Target: the BTB domain of human SANT and BTB domain regulator of class switch recombination.

Target sequence: MVIHVCDEAKNLKEDFTCPRDLLISEMKYFAEYLSMDAQRWEEVDISVHCDVHIFNWLIKYIKRNTKENKDCEMPTLEPGNVISILISSEFLKMDSLVEQCIQYCHKNM

Starting nanobody, numbered sequentially along the chain: QLQLVESGGGLVQAGGSMRLSCAASRNIIDLIMGWHRQAPGKQRELVAKIDQYTSAYADSVKGRFTISRDNTKNTVYLQMNSLKVEDTAVYYCAALDKSNGAFYWGQGTQVTVSS

Structure prediction before any mutation:
């Protein structure tokens, strides 16, 4: 499915493609948003307000164990991104990643 | 309990514009609000939905319709531009409470697009 990401503060827009089942399994926010309708949307175009660069990082993260990422550019937490990733992963309800960000902050900041 | 009241429907010529409103009886910030429509002889279909972070549109209305909300007025809007005869339907406001799965409907407002 296609996800249109809009960051109005930075005037940035970018489109991402992700399998629907992967998005729902990794991001509980989308599980709730997409699965609570009476009608299923298989090819839904959705627009999300989120930091474009952080969302790109998150998409790479959820694809970490797929065949598409077998040669693995594994995204990493860094002092420069961890707070932004924490904020976005909280609203997206990515519980494991939220915990990883908190642990990272305890060890490195 | 949640009550939804639509307004703004009516007759419009093809190529024209119309704005629908839906007033909710309580705060909508944590709800998924949406618009559905049902044309004669067809199943009711989702047109657009919106929550705090995300909006979504059916392919048939993408680029022509805009969903928006005003949380201070507990109101959701559907701005409909470049209207086509096939947009003729009864339009229903809908709300989904994510916490319990409860789904609420308005009574509907008729939109008729003439050529």
């Amino acid at each position: 499915m296609v996800i249109h990401v809009c960051d109005e503060a930075k005037n940035l827009k970018e489109d991402f493609t992700c399998p629907r089942d992967l998005l729902i399994s990794e991001m509980k926010y989308f599980a709730e948003y997409l699965s609570m309708d009476a009608q299923r949307w298989e090819e839904v175009d959705i627009s999300v307000h989120c930091d474009v660069h952080i969302f790109n990082w998150l998409i790479k993260y959820i694809k970490r164990n797929t065949k598409e990422n077998k040669d693995c550019e594994m995204p990493t937490l860094e002092p420069g991104n961890v707070i932004s990733i924490l904020i976005s992963s909280e609203f997206l309800k990515m519980d494991s990643l939220v915990e990883q960000c908190i642990q990272y902050c305890h060890k490195n900041m | 309990q949640l009550q939804l009241v639509e307004s703004g429907g009516g007759l419009v010529q093809a190529g024209g514009s119309m704005r629908l409103s839906c007033a909710a009886s309580r705060n909508i910030i944590d709800l998924i609000m949406g618009w559905h429509r049902q044309a004669p002889g067809k199943q009711r279909e989702l047109v657009a939905k919106i929550d705090q972070y995300t909006s979504a549109y059916a392919d048939s209305v993408k680029g022509r319709f805009t969903i928006s909300r005003d949380n201070t007025k507990n109101t959701v809007y559907l701005q409909m531009n470049s209207l086509k005869v096939e947009d003729t339907a009864v339009y229903y406001c809908a709300a989904l409470d994510k916490s319990n799965g409860a789904f609420y409907w308005g009574q509907g407002t008729q939109v008729t697009v003439s050529s």

All structures and binding outcomes here were predicted, and none came from a measurement.

## Variant 1: T54→A

Binder T54, in CDR2, lay against target Y29, Y33 and V48 and hydrogen-bonded to both tyrosines. Relative to the starting design, the first reference, T54→A was predicted to leave complex formation about the same. Alanine touched the same three residues without the hydrogen bonds, suggesting that those bonds were dispensable or offset by new contacts with target M36. The edit was not kept.

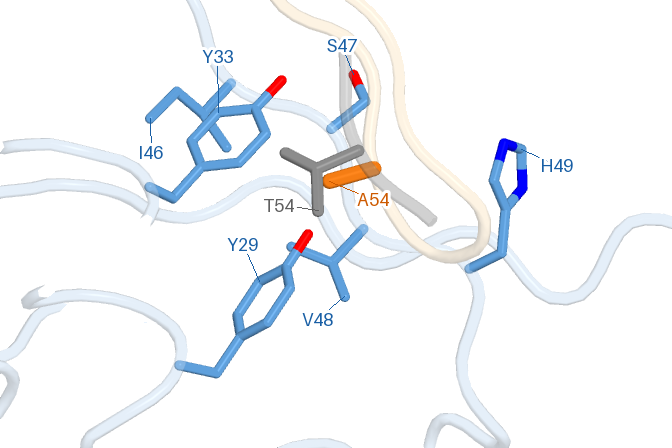
T54→A near target Y29, Y33 and V48, with the old side chain gray, the new one orange and target residues blue. Only one of the repeated predictions is pictured each time, with dashes for its possible hydrogen bonds; some don't hold up in repeat predictions, and the text doesn't count them.

## Variant 2: S55→E

In CDR2, binder S55 paired backbone to backbone with S47 on a target strand. The predicted change in binding for S55→E was an increase. Glutamate preserved that pairing and also reached target H49, adding packing and a hydrogen bond that probably explained the gain. This variant became the reference.

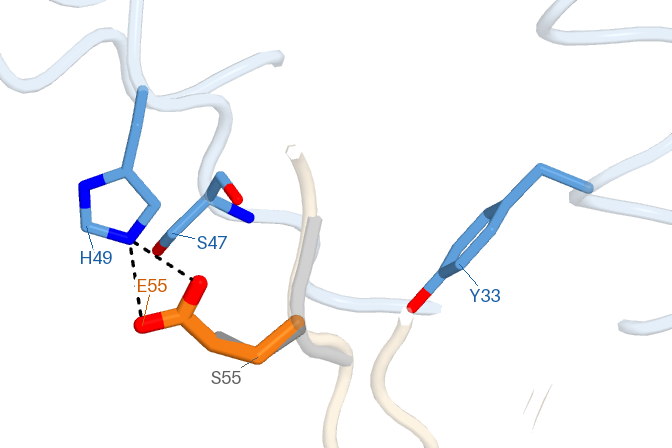
S55→E beside target S47 and H49.

## Variant 3: Y53→L

Binder Y53, also in CDR2, rested against target Y29 and F91 and shared a backbone hydrogen bond with H49. On this prediction, Y53→L would make binding weaker. Leucine retained these contacts and reached target V48, but binder Y57 and K62 lost target D45, and binder A56 lost its packing against Y33. Replacing the flat ring may have shifted how the loop sat. The reference stood.

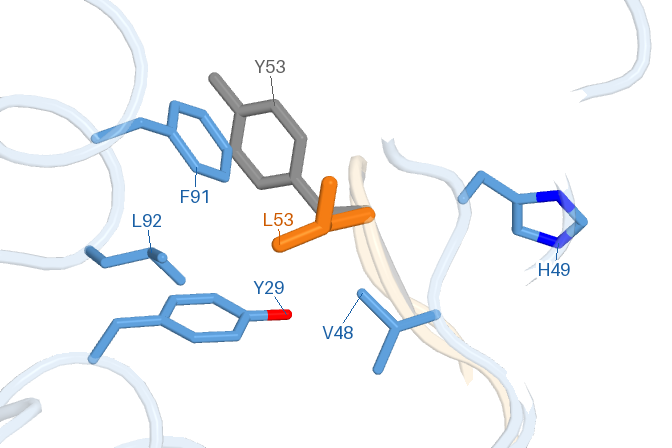
Y53→L among target Y29, V48, H49 and F91.

## Variant 4: T54→I

T54→I put a larger, nonpolar side chain where the binder's threonine met target Y29, Y33 and V48. Modelled binding showed a large loss relative to the reference. Isoleucine reached target F30 but gave up the hydrogen bond to Y29, and binder A56 came away from target I46. Since alanine had shed the same bond without penalty, crowding was the likelier cause. Threonine stayed.

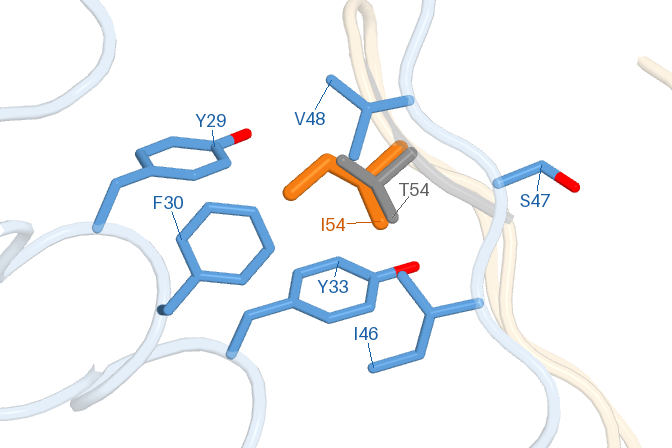
T54→I with target Y29, F30, Y33 and V48.

## Variant 5: Y53→G

Y53→G removed the binder side chain that contacted target Y29 and F91. Compared with the reference, the edit seemed in the model to strongly disfavor complex formation, and it was dropped. No reliable binding arrangement emerged, so new contacts could not be read. Lost ring packing and a more flexible loop were both plausible causes.

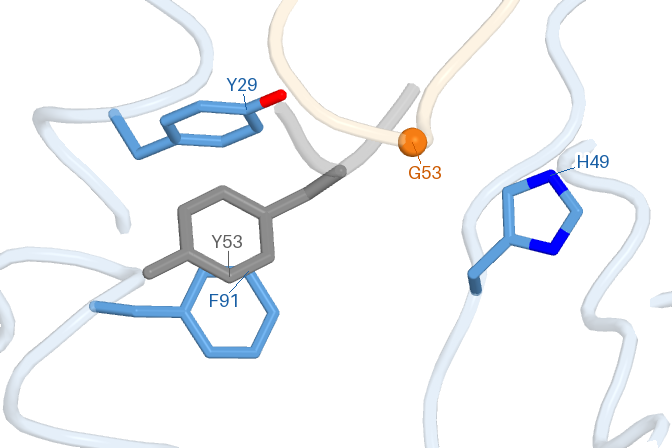
Y53→G laid onto the reference pose, near target Y29, H49 and F91.

## Variant 6: D51→V

Binder D51, in CDR2, hydrogen-bonded to target Y29 and sat against both Y29 and Y33. For D51→V, the computed change in binding was a large decrease, and the binder could not be placed with confidence. Valine cannot accept a hydrogen bond from a tyrosine hydroxyl, and its branched shape may also have fitted poorly. Aspartate was retained.

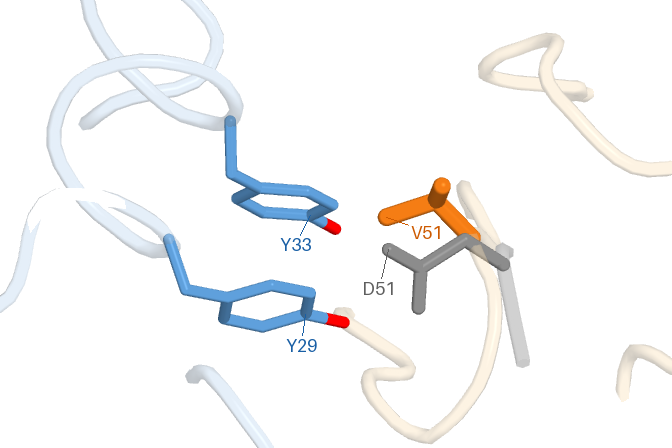
D51→V next to target Y29 and Y33.

## Variant 7: A56→N

Binder A56, in CDR2, was tucked against target Y33 and I46, with its backbone hydrogen-bonded to Y33. As predicted here, A56→N would make binding much weaker. The resulting complex was too uncertain to interpret, but a larger, polar amide probably did not suit the hydrophobic space around the methyl group. The edit was set aside.

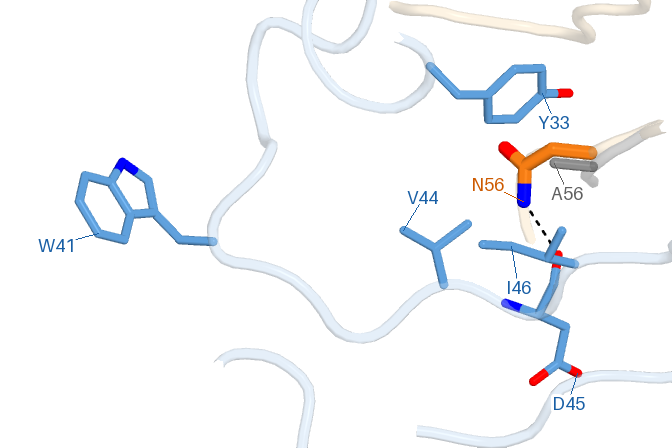
A56→N near target Y33, W41 and I46.

## Variant 8: Y53→E

Y53→E placed a negative charge where the binder's ring met target Y29 and F91. When binding was modelled, the result was a large loss against the reference, with no dependable pose. A carboxylate would be costly to bury against these aromatic residues and was unlikely to replace the ring's packing. The reference was unchanged.

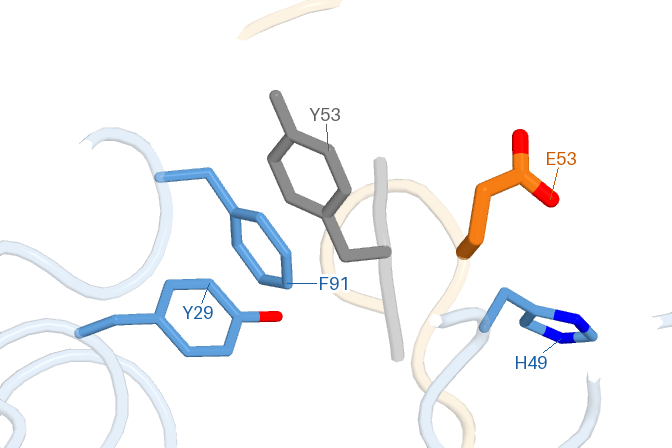
Y53→E overlaid on the reference pose, with target Y29, H49 and F91.

## Variant 9: F103→L

In CDR3, binder F103 leaned on target M36, a helix residue. Relative to the reference, F103→L appeared in the prediction to favor complex formation. Leucine also touched M36, so the contacts did not explain the gain, although a smaller aliphatic group may have fitted better beside methionine. This variant, which also carried S55→E, became the reference.

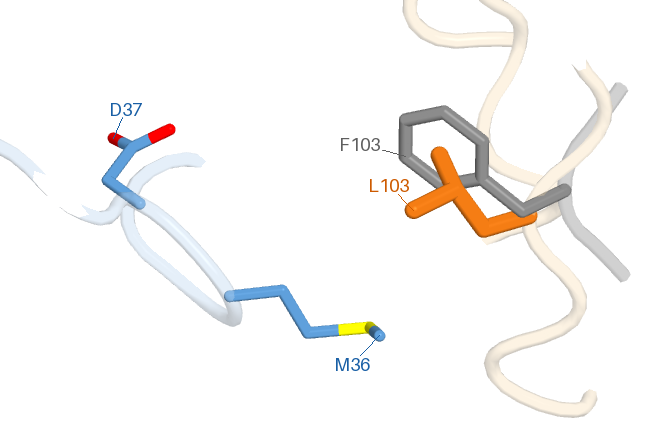
F103→L beside target M36 and D37.

## Variant 10: D51→V

D51→V was applied to the reference containing L103, where binder D51 still touched target Y29 and Y33 and hydrogen-bonded to Y29. The predicted effect on binding was a steep decrease, and the edit was discarded. Once more no trustworthy pose emerged, consistent with a need for aspartate's polar contact whichever residue occupied binder position 103.

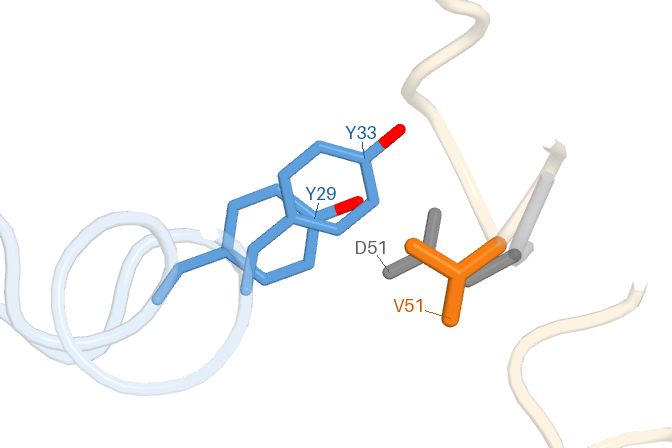
D51→V with target Y29 and Y33.

## Variant 11: A56→F

A56→F introduced an aromatic ring where the binder's alanine met target Y33 and I46. By this prediction, the edit would make binding far weaker. Phenylalanine kept I46 but exchanged Y33 for target E42 and E43. Binder K49 lost its salt bridge to target D37, and binder Y57 its backbone bond to target D45. The ring probably pried the neighboring segment off the target strand, and it was not kept.

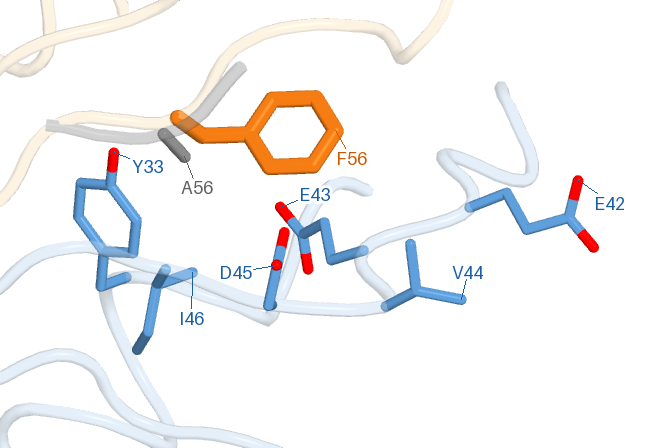
A56→F among target Y33, E42, E43 and I46.

## Variant 12: K49→S

Binder K49, in CDR2, formed a salt bridge with target D37 and met Y33 through packing and hydrogen bonds. Computed binding for K49→S showed a gain over the reference. Serine gave up the salt bridge and bonded to the side chain of Y33 in place of its backbone. Binder I50 gained a backbone bond to Y33 as T54 and A56 lost theirs, while binder I32 and L46 picked up target M36 and D37, respectively. The short side chain may have let the surfaces settle closer. This variant became the reference.

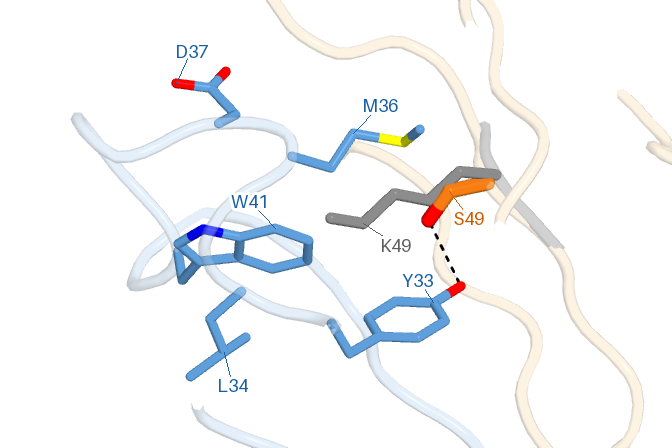
K49→S near target Y33, M36, D37 and W41.

## Variant 13: I50→L

Binder I50, in CDR2, engaged target Y33 only through a backbone hydrogen bond. Against the reference, I50→L seemed to leave modelled complex formation essentially unaffected. The bond persisted, and binder E55 added a contact with target S47. A backbone interaction was presumably indifferent to so similar a side chain. Isoleucine remained.

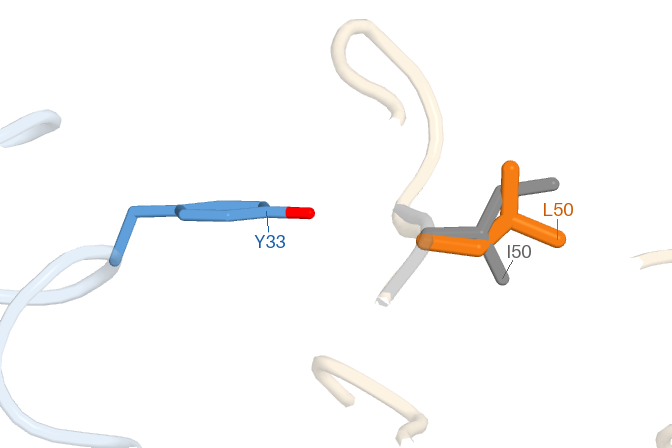
I50→L beside target Y33.

## Variant 14: M33→A

In CDR1, binder M33 only grazed target M36. For M33→A, the prediction showed no appreciable change in binding. Alanine was likewise at the margin of M36, which suggested that this side chain contributed little to the interface. The edit was not carried forward.

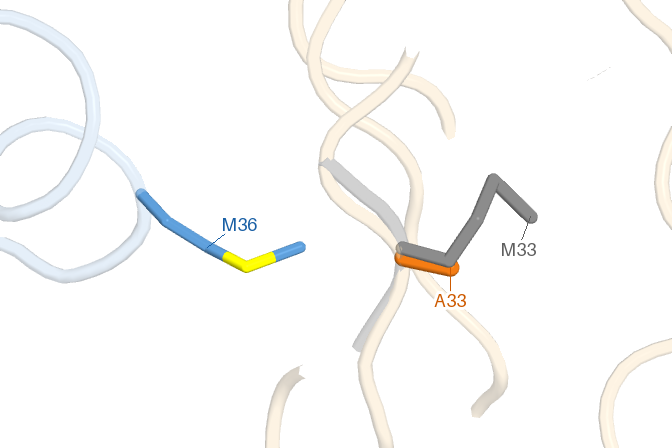
M33→A near target M36.

## Variant 15: A56→Y

A56→Y enlarged a binder residue that, with S49 in place, touched only target I46. According to the model, the edit would make binding much weaker, and no convincing placement was found. Together with asparagine and phenylalanine, tyrosine pointed to a size limit here regardless of polarity. Alanine stayed.

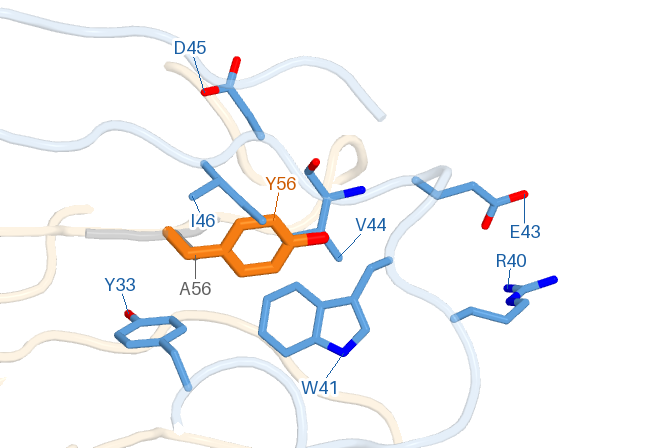
A56→Y superimposed on the reference pose, near target Y33, W41 and I46.

## Variant 16: Y53→S

Y53→S kept a hydroxyl but removed the binder ring lying against target Y29 and F91. Predicted binding came out as a large loss relative to the reference, with the pose unresolved. A small polar group apparently could not stand in for the aromatic surface, and the edit was dropped.

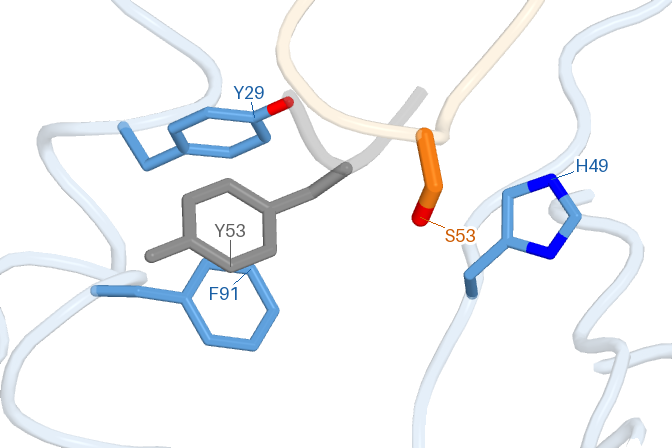
Y53→S laid onto the reference pose, beside target Y29, H49 and F91.

## The best design and the target's preferences

The best design combined K49→S, S55→E and F103→L and was predicted to bind far better than the start.

Its sequence: QLQLVESGGGLVQAGGSMRLSCAASRNIIDLIMGWHRQAPGKQRELVASIDQYTEAYADSVKGRFTISRDNTKNTVYLQMNSLKVEDTAVYYCAALDKSNGALYWGQGTQVTVSS

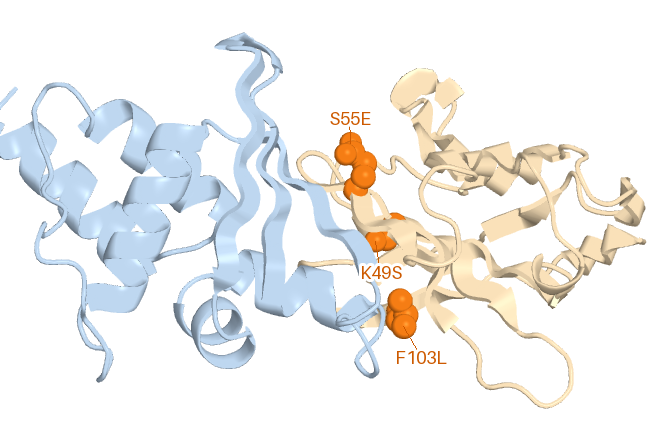
The whole final complex, with the target pale blue, the binder pale orange and side chains that differ from the start as orange spheres.

CDR2 carried most of this confidently modelled interface. The backbones of binder Y53, E55, Y57 and framework D59 paired with target H49, S47, D45 and E43, respectively, while CDR2 side chains gathered around the target's helical Y29 and Y33.

On the binder, the predictions favored tyrosine at 53 against target Y29 and F91, aspartate at 51 to bond with Y29, and alanine at 56 against I46. They also favored a small residue at 54, serine at 49 to bond with target Y33, glutamate at 55 to reach H49, and leucine at 103 beside M36. Binder positions 33 and 50 each tolerated the one edit tried. The predictions argued against added bulk at 54 or 56, valine at 51, and loss of the ring at 53, especially to a tiny or acidic residue.